# Side-chain swaps in a nanobody against a Bifidobacterium PIN domain protein

The target was a PIN domain-containing protein from Bifidobacterium. The site was a mostly helical surface with an adjoining loop.

Target sequence: MVKLLFDTNILLDLCNANRAPFHQDSLDLLGRCVRRGDVEMMVCVASLNDVYYVLRRHYGSERQARQYVGKLMELFDVRPLLPRHARRSLASDEPDFEDGLIRAVAEDAGVDVIVSRDGAAFAGSSIPRKTARECLEAML

Starting nanobody: EVQLVESGGGLVQPGRSLTLSCAASGFTSDILASGWYRQAPGKQRELVAAIVKGFPSYADSVKGRFTISRDNAKNSIYLQMNSLRPEDTALYYCAAIDSKPRREYWGQGTQVTVSS

Computed backbone of the complex, before any changes:
């Protein structure tokens, strides 16, 4: 069982066709993971709030934003965000505090790869960071 | 019992269009994913298009030409194939993944031949 944690921007890529070519990469990865059946796909609960906010503004529709969040919750194992994750993020040097939260959640969940387009965000992490395309290539 | 039955294949000229249909029946839980695969003689079966909970994806070779859709009311999955090329010649299979338990189902295939 391979454990992947998708960062907020990969989820946004998935939900918005205007984010080409990354939209297609994220869809391809999602499809591959589902077809294999030996991949556990995870997200941090905080990422769902960020996706909701962005999609609500993008689509102008409360109903559509909630529908996308609902779809993500059906597909992904939603991991909790706890005070210890915030303490670990404060104690580290990720460029963005949220990236430290995502890394801390990934550590607790025993994640094998963080799926993200932001190489700098996780450069200091012991968990490898790969783009959606890189994950697809490794699964070939 | 679960059945997937493809239809709509045939012989067409390059540049023309075809719509494949897949009638799905017998599923006892929600379909997690569905899609179309193709296999040309002497080649490996390859993914053409898939829908995972409303998120469609496409092989690079068909992007912009093919469109996958699903009609939940008719329990059917469609592949609209535009601007067909001789390279699209293959046996096209419908596939679906059931969610609980996770099981993969396949149709028997429908032949598409693109030739002058």
């Amino acid at each position: 069982m391979v454990k992947l944690l998708f960062d907020t921007n990969i989820l946004l890529d998935l939900c918005n066709a205007n984010r080409a070519p990354f939209h297609q990469d994220s869809l391809d990865l999602l499809g591959r993971c589902v077809r294999r059946g030996d991949v556990e796909m995870m997200v941090c609960v905080a990422s769902l709030n960020d996706v909701y906010y962005v999609l609500r503004r993008h689509y102008g529709s409360e109903r559509q934003a909630r529908q996308y969040v609902g779809k993500l919750m059906e597909l992904f194992d939603v991991r909790p965000l706890l005070p210890r994750h915030a303490r670990r993020s404060l104690a580290s040097d990720e460029p963005d505090f949220e990236d430290g939260l995502i890394r801390a959640v990934a550590e607790d969940a025993g994640v094998d790869v963080i799926v993200s387009r932001d190489g700098a965000a996780f450069a200091g992490s012991s968990i490898p960071r790969k783009t959606a395309r890189e994950c697809l290539e490794a699964m070939l | 019992e679960v059945q997937l039955v493809e239809s709509g294949g045939g012989l067409v000229q390059p540049g023309r269009s075809l719509t494949l249909s897949c009638a799905a029946s017998g599923f006892t839980s929600d379909i997690l994913a569905s899609g179309w695969y193709r296999q040309a003689p002497g080649k490996q079966r390859e993914l053409v298009a898939a829908i995972v909970k409303g998120f469609p994806s496409y092989a690079d070779s068909v992007k912009g030409r093919f469109t996958i859709s699903r009609d939940n009311a008719k329990n059917s999955i469609y592949l609209q194939m535009n601007s067909l090329r001789p390279e699209d010649t293959a046996l096209y299979y419908c596939a679906a993944i059931d969610s609980k338990p996770r099981r993969e189902y396949w149709g028997q295939g429908t032949q598409v031949t693109v030739s002058s």

All structures and binding outcomes here were computed, not measured. Residues are numbered sequentially along each chain, without an antibody numbering scheme.

Initially, the binder's CDR2 placed Phe55 in a largely hydrophobic patch including target Leu14, Tyr68 and Leu75, while Lys53 formed a salt bridge with target Glu74. In CDR3, Arg102 hydrogen-bonded to the backbone of target Val34 and Arg35.

## 1. R102I/E104D

Mutant R102I/E104D was predicted to be affinity-reducing. It had no reliable pose. Binder Glu104 had only grazed the target, so the likelier cause was that isoleucine's side chain cannot supply Arg102's hydrogen bonds.

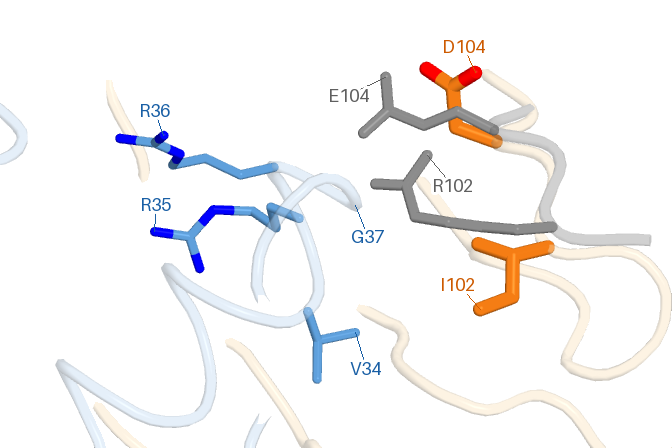
R102I/E104D overlaid on the earlier pose near target Val34 to Gly37, with old side chains gray, new ones orange and target residues blue. In every panel, a dashed line is a polar contact in that particular model; the text goes by what most predictions agree on, which may be fewer bonds.

## 2. V52Y/F55W

Against the baseline, V52Y/F55W had a far firmer predicted hold. In CDR2, Val52 had touched target Leu30 and Leu75; the longer Tyr52 lay against Gly31 and Val34 and hydrogen-bonded to Arg35. Glycine plausibly left room on the helix for a ring.

Binder Trp55 stayed in the hydrophobic patch and added a hydrogen bond to the target's Leu14 backbone. Either swap could have driven the gain, and both entered the baseline.

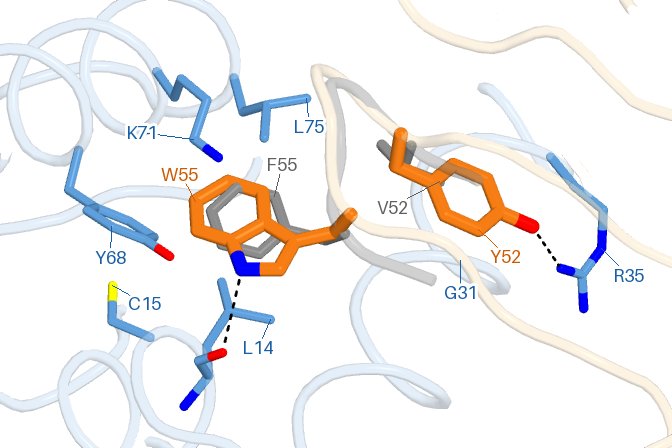
V52Y/F55W with target Leu14, Gly31, Arg35 and Tyr68.

## 3. P56F/I97Y/R102Q

Under P56F/I97Y/R102Q, the modelled interface became far weaker. The shorter Gln102 still touched target Gly37 but lost the backbone hydrogen bonds, and CDR3's Tyr97 kept target Arg35 but lost Val34. Binder position 56 remained peripheral. The salt bridge to target Glu74 also disappeared, suggesting the disturbance reached beyond CDR3.

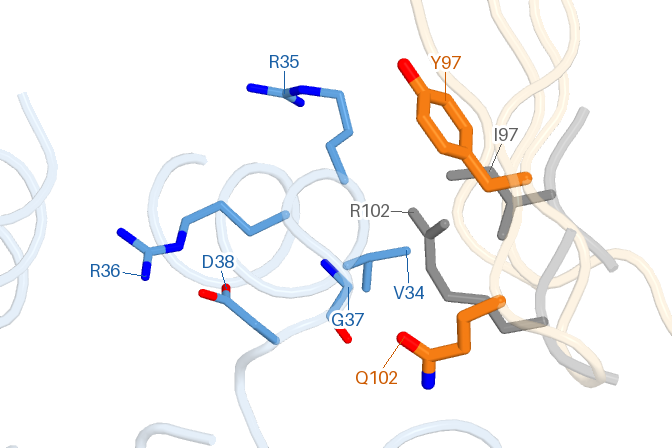
I97Y and R102Q beside target Val34 to Asp38.

## 4. I97Y/R102S

The prediction classed I97Y/R102S as strongly affinity-reducing, with no dependable pose. Binder Ile97 had rested on target Val34 and Arg35, whose backbone Arg102 bonded. Serine was probably too short to substitute, and tyrosine may have fitted poorly.

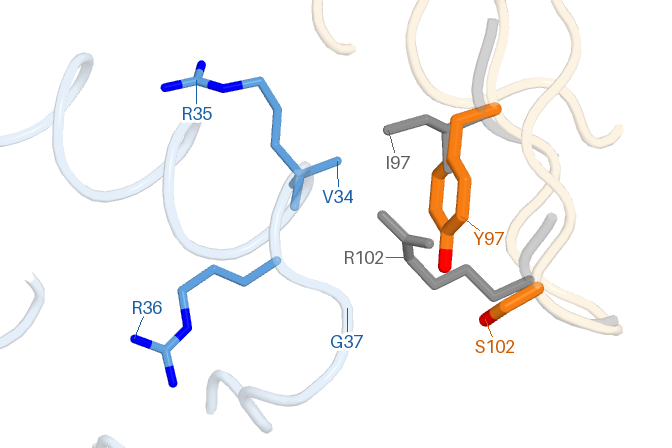
I97Y/R102S overlaid on the earlier pose near target Val34 to Gly37.

## 5. L32N/W55P/S57G

Compared with the baseline, the expected hold of L32N/W55P/S57G was far looser. Its placement was uncertain. Proline removed the large ring from the hydrophobic patch, asparagine made CDR1's contact with target Val34 polar, and glycine removed the side chain beside target Leu27. Lost nonpolar packing seemed the likely cost.

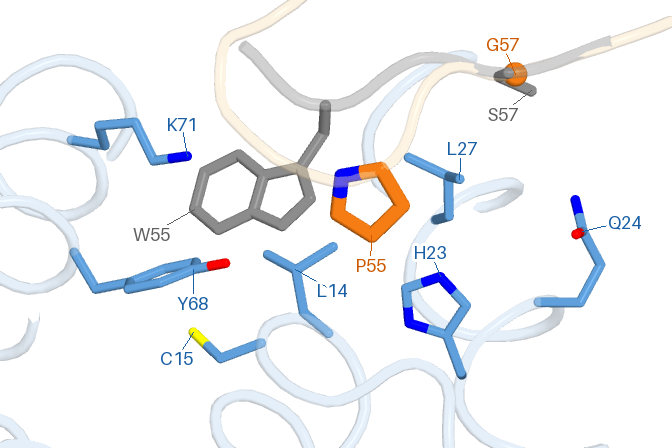
W55P and S57G overlaid on the earlier pose near target Leu14, Leu27 and Tyr68.

## 6. S57W/I97Y

With S57W/I97Y, the computed interface became much weaker. Binder Trp57 kept serine's contact with target Leu27 and added a hydrogen bond to Asp28. However, target Val34 lost both its packing with binder position 97 and its hydrogen bond from Arg102. Because Arg102 itself was unchanged, this raised suspicion of I97Y without isolating it.

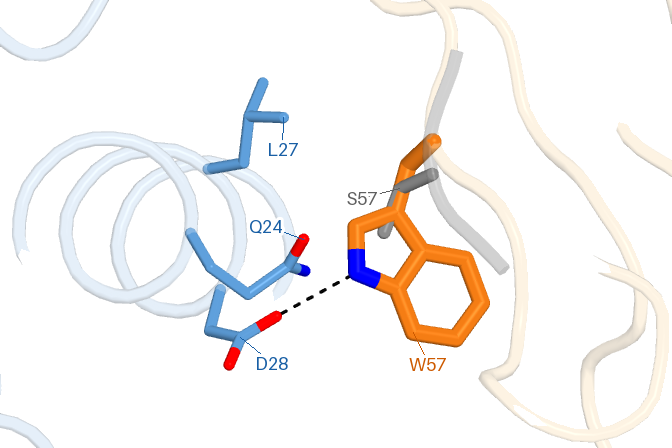
S57W beside target Gln24, Leu27 and Asp28.

## 7. W55I/S57F

W55I/S57F came out as strongly affinity-reducing in the prediction. The smaller Ile55 lost target Leu14 and Cys15, while Phe57 spread from target Leu27 onto Leu14, Leu30 and Leu75. The pose shifted, and binder Tyr52 lost its hydrogen bond to target Arg35. A ring at 57 apparently could not stand in for one at 55.

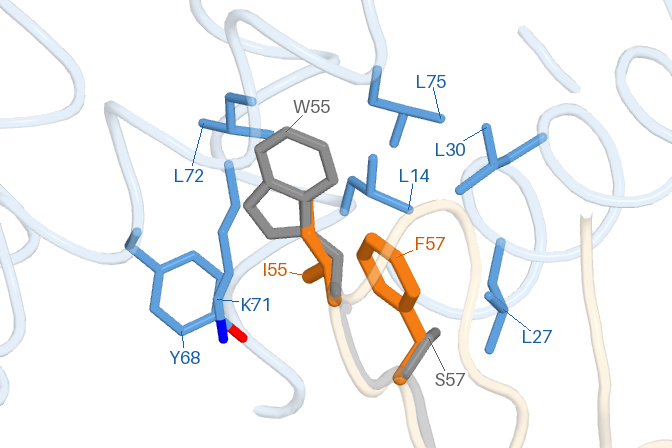
W55I/S57F near target Leu14, Leu27 and Leu75, with the old binder overlaid on the new pose.

## 8. Y52R/G54E/R102H

Judged against the baseline, Y52R/G54E/R102H had a far looser predicted grip. No trustworthy pose emerged. Arg52 would have brought positive charge near target Arg35, and His102 lacked arginine's reach. Binder Gly54 had only brushed target Lys71, so its contacts explained little.

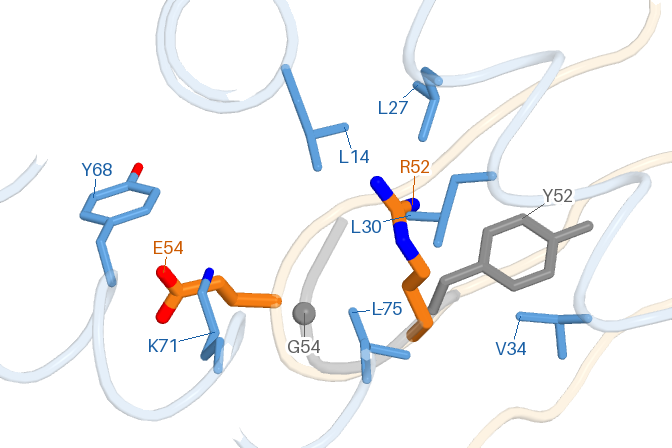
Y52R and G54E overlaid on the earlier pose near target Leu30, Val34 and Lys71.

## 9. Y52V/G54S

Under Y52V/G54S, the predicted interface became far weaker. Val52 touched target Leu30 and Val34 but gave up tyrosine's Gly31 contact and Arg35 hydrogen bond. Ser54 settled against target Lys71. Binder Lys53 lost its salt bridge, and a new one between binder Glu104 and target Arg35 evidently did not compensate. This supported a role for Tyr52, although G54S may have contributed.

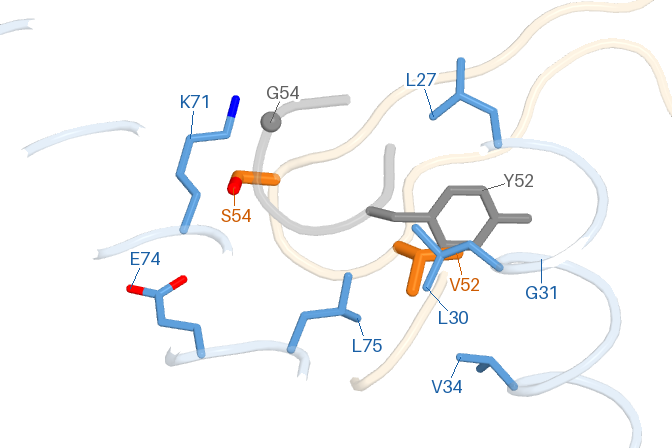
Y52V/G54S with target Gly31, Val34, Lys71 and Glu74.

## 10. W55F/P56T/S99R

Mutant W55F/P56T/S99R was predicted to be affinity-enhancing. In CDR3, Ser99 had made no consistent contact, whereas the longer Arg99 hydrogen-bonded to the backbone of target Glu74. Phe55 gave up tryptophan's hydrogen bond but kept its packing and added target Leu30, while Thr56 hardly met the target.

Arg99 was a plausible source of the gain, though it was not tested alone. All three swaps joined the baseline.

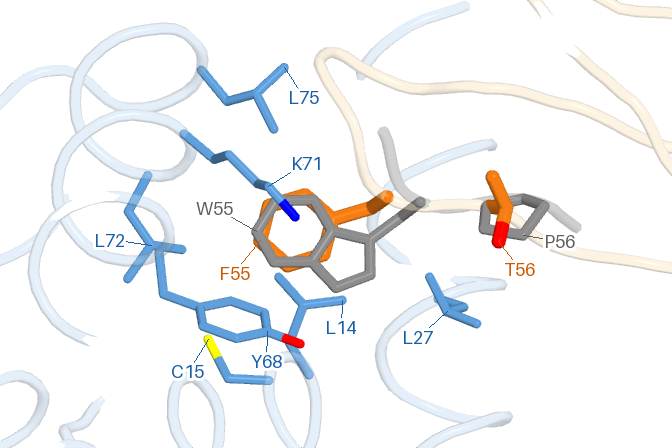
W55F and P56T with target Leu14, Leu27, Tyr68 and Leu75.

## 11. L32W/E104Q

Relative to that baseline, L32W/E104Q had a firmer modelled hold. Leu32 had touched only target Val34; Trp32 also reached Met41 and Leu75 and hydrogen-bonded to the Glu74 backbone. Indole offers a broad nonpolar face and an NH donor, which probably suited this spot. Gln104, like the glutamate before it, only skimmed target Arg35. Both swaps were kept, despite lost hydrogen bonds to target Gln24.

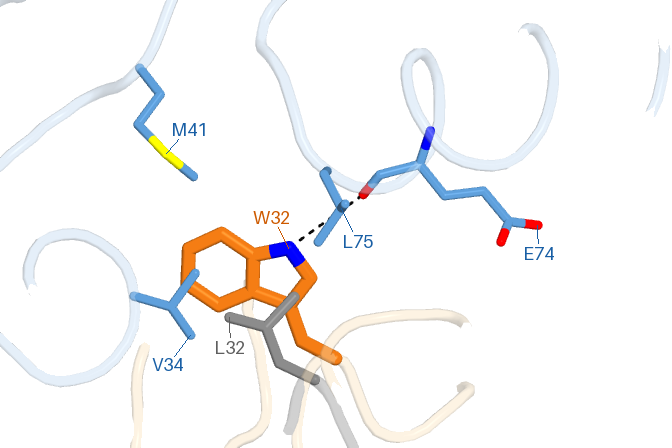
L32W with target Val34, Met41, Glu74 and Leu75.

## 12. W32R/F55N/R102Y

With W32R/F55N/R102Y, the computed interface became far weaker, and the binder could not be placed reliably. Polar side chains replaced the rings of binder Trp32 and Phe55, both of which had touched target Leu75, and Arg102's donor group was removed. Any of these could have been costly.

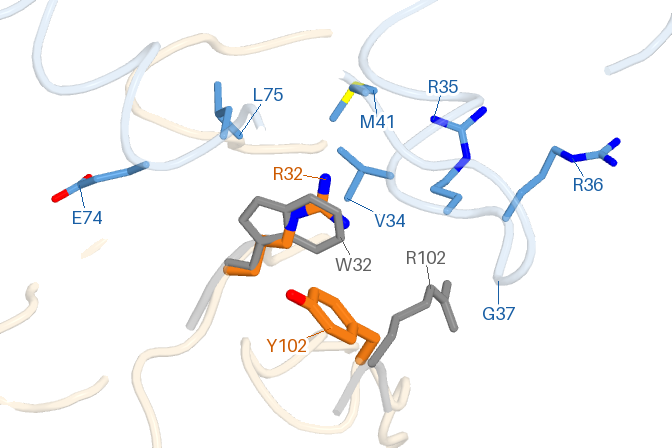
W32R and R102Y overlaid on the earlier pose near target Val34, Arg35, Met41 and Leu75.

## 13. Y52L/R99F

The prediction classed Y52L/R99F as strongly affinity-reducing. The pose was unresolved, but neither new side chain could form hydrogen bonds. Losing those from binder Tyr52 to target Arg35 and from binder Arg99 to target Glu74 was a reasonable explanation.

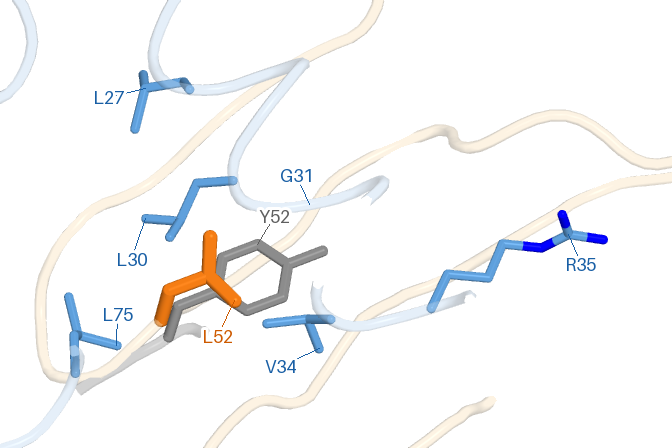
Y52L near target Leu30, Gly31, Val34 and Arg35.

## 14. Y52K/S57T/I97L

Against the baseline, Y52K/S57T/I97L had a much looser expected hold, with no convincing pose. Lys52 replaced a well-packed ring with a positive charge near target Arg35, making it the main suspect. The milder swaps beside target Leu27 and Val34 could also have mattered.

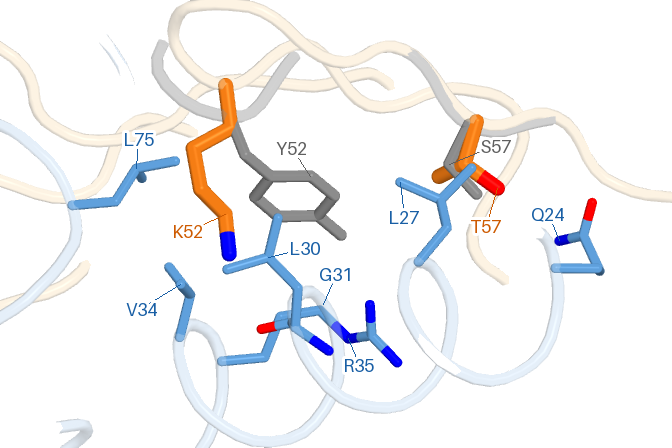
Y52K and S57T overlaid on the earlier pose near target Leu27, Gly31 and Arg35.

## 15. K53I/F55Y/R99K

Under K53I/F55Y/R99K, the modelled interface became weaker. Ile53 still touched target Glu74 but could not form the salt bridge. Tyr55 lost target Cys15, Tyr68, Lys71 and Leu72, perhaps because its hydroxyl was hard to bury. Lys99 preserved the bond to the target's Glu74 backbone, which pointed toward the other swaps.

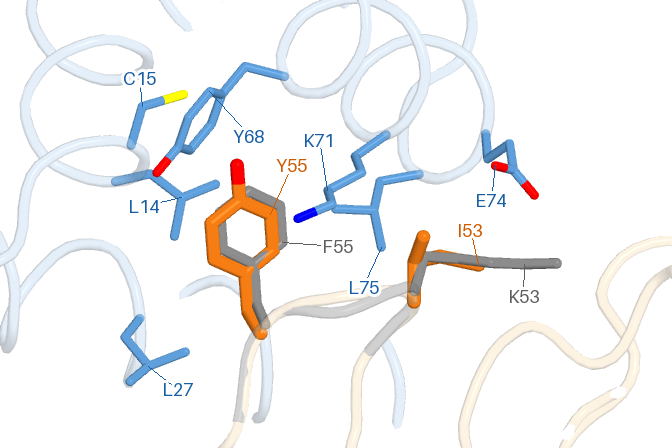
K53I and F55Y with target Leu14, Tyr68, Lys71 and Glu74.

## The best design and what the target wants

Mutant 11 was the best overall, carrying L32W/V52Y/P56T/S99R/E104Q, with position 55 back at phenylalanine. It was predicted to bind far better than the start.

Final sequence: EVQLVESGGGLVQPGRSLTLSCAASGFTSDIWASGWYRQAPGKQRELVAAIYKGFTSYADSVKGRFTISRDNAKNSIYLQMNSLRPEDTALYYCAAIDRKPRRQYWGQGTQVTVSS

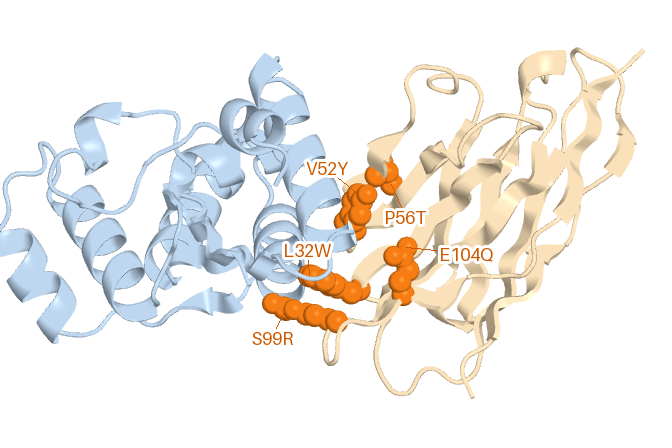
The final complex, with the target pale blue, the binder pale orange and side chains that differ from the start as orange spheres.

The predictions favored aromatic rings on the target's nonpolar surface: binder Phe55 or Trp55 among target Leu14, Tyr68 and Leu75, Tyr52 over target Gly31 and Val34, and Trp32 beside target Met41. Around them, they favored long, positively charged binder side chains, with Lys53 pairing with target Glu74, Arg99 reaching that residue's backbone, and Arg102 bonding to the target backbone from Val34 to Arg36. The better designs also kept binder Ile97 against target Val34 and the small Ser57 against target Leu27.

The predictions disfavored mutants that replaced binder Tyr52 or Arg102, put tyrosine at 97, or placed tyrosine or a nonaromatic residue at 55. Every mutant combined several swaps, so these preferences at individual positions remain inferences.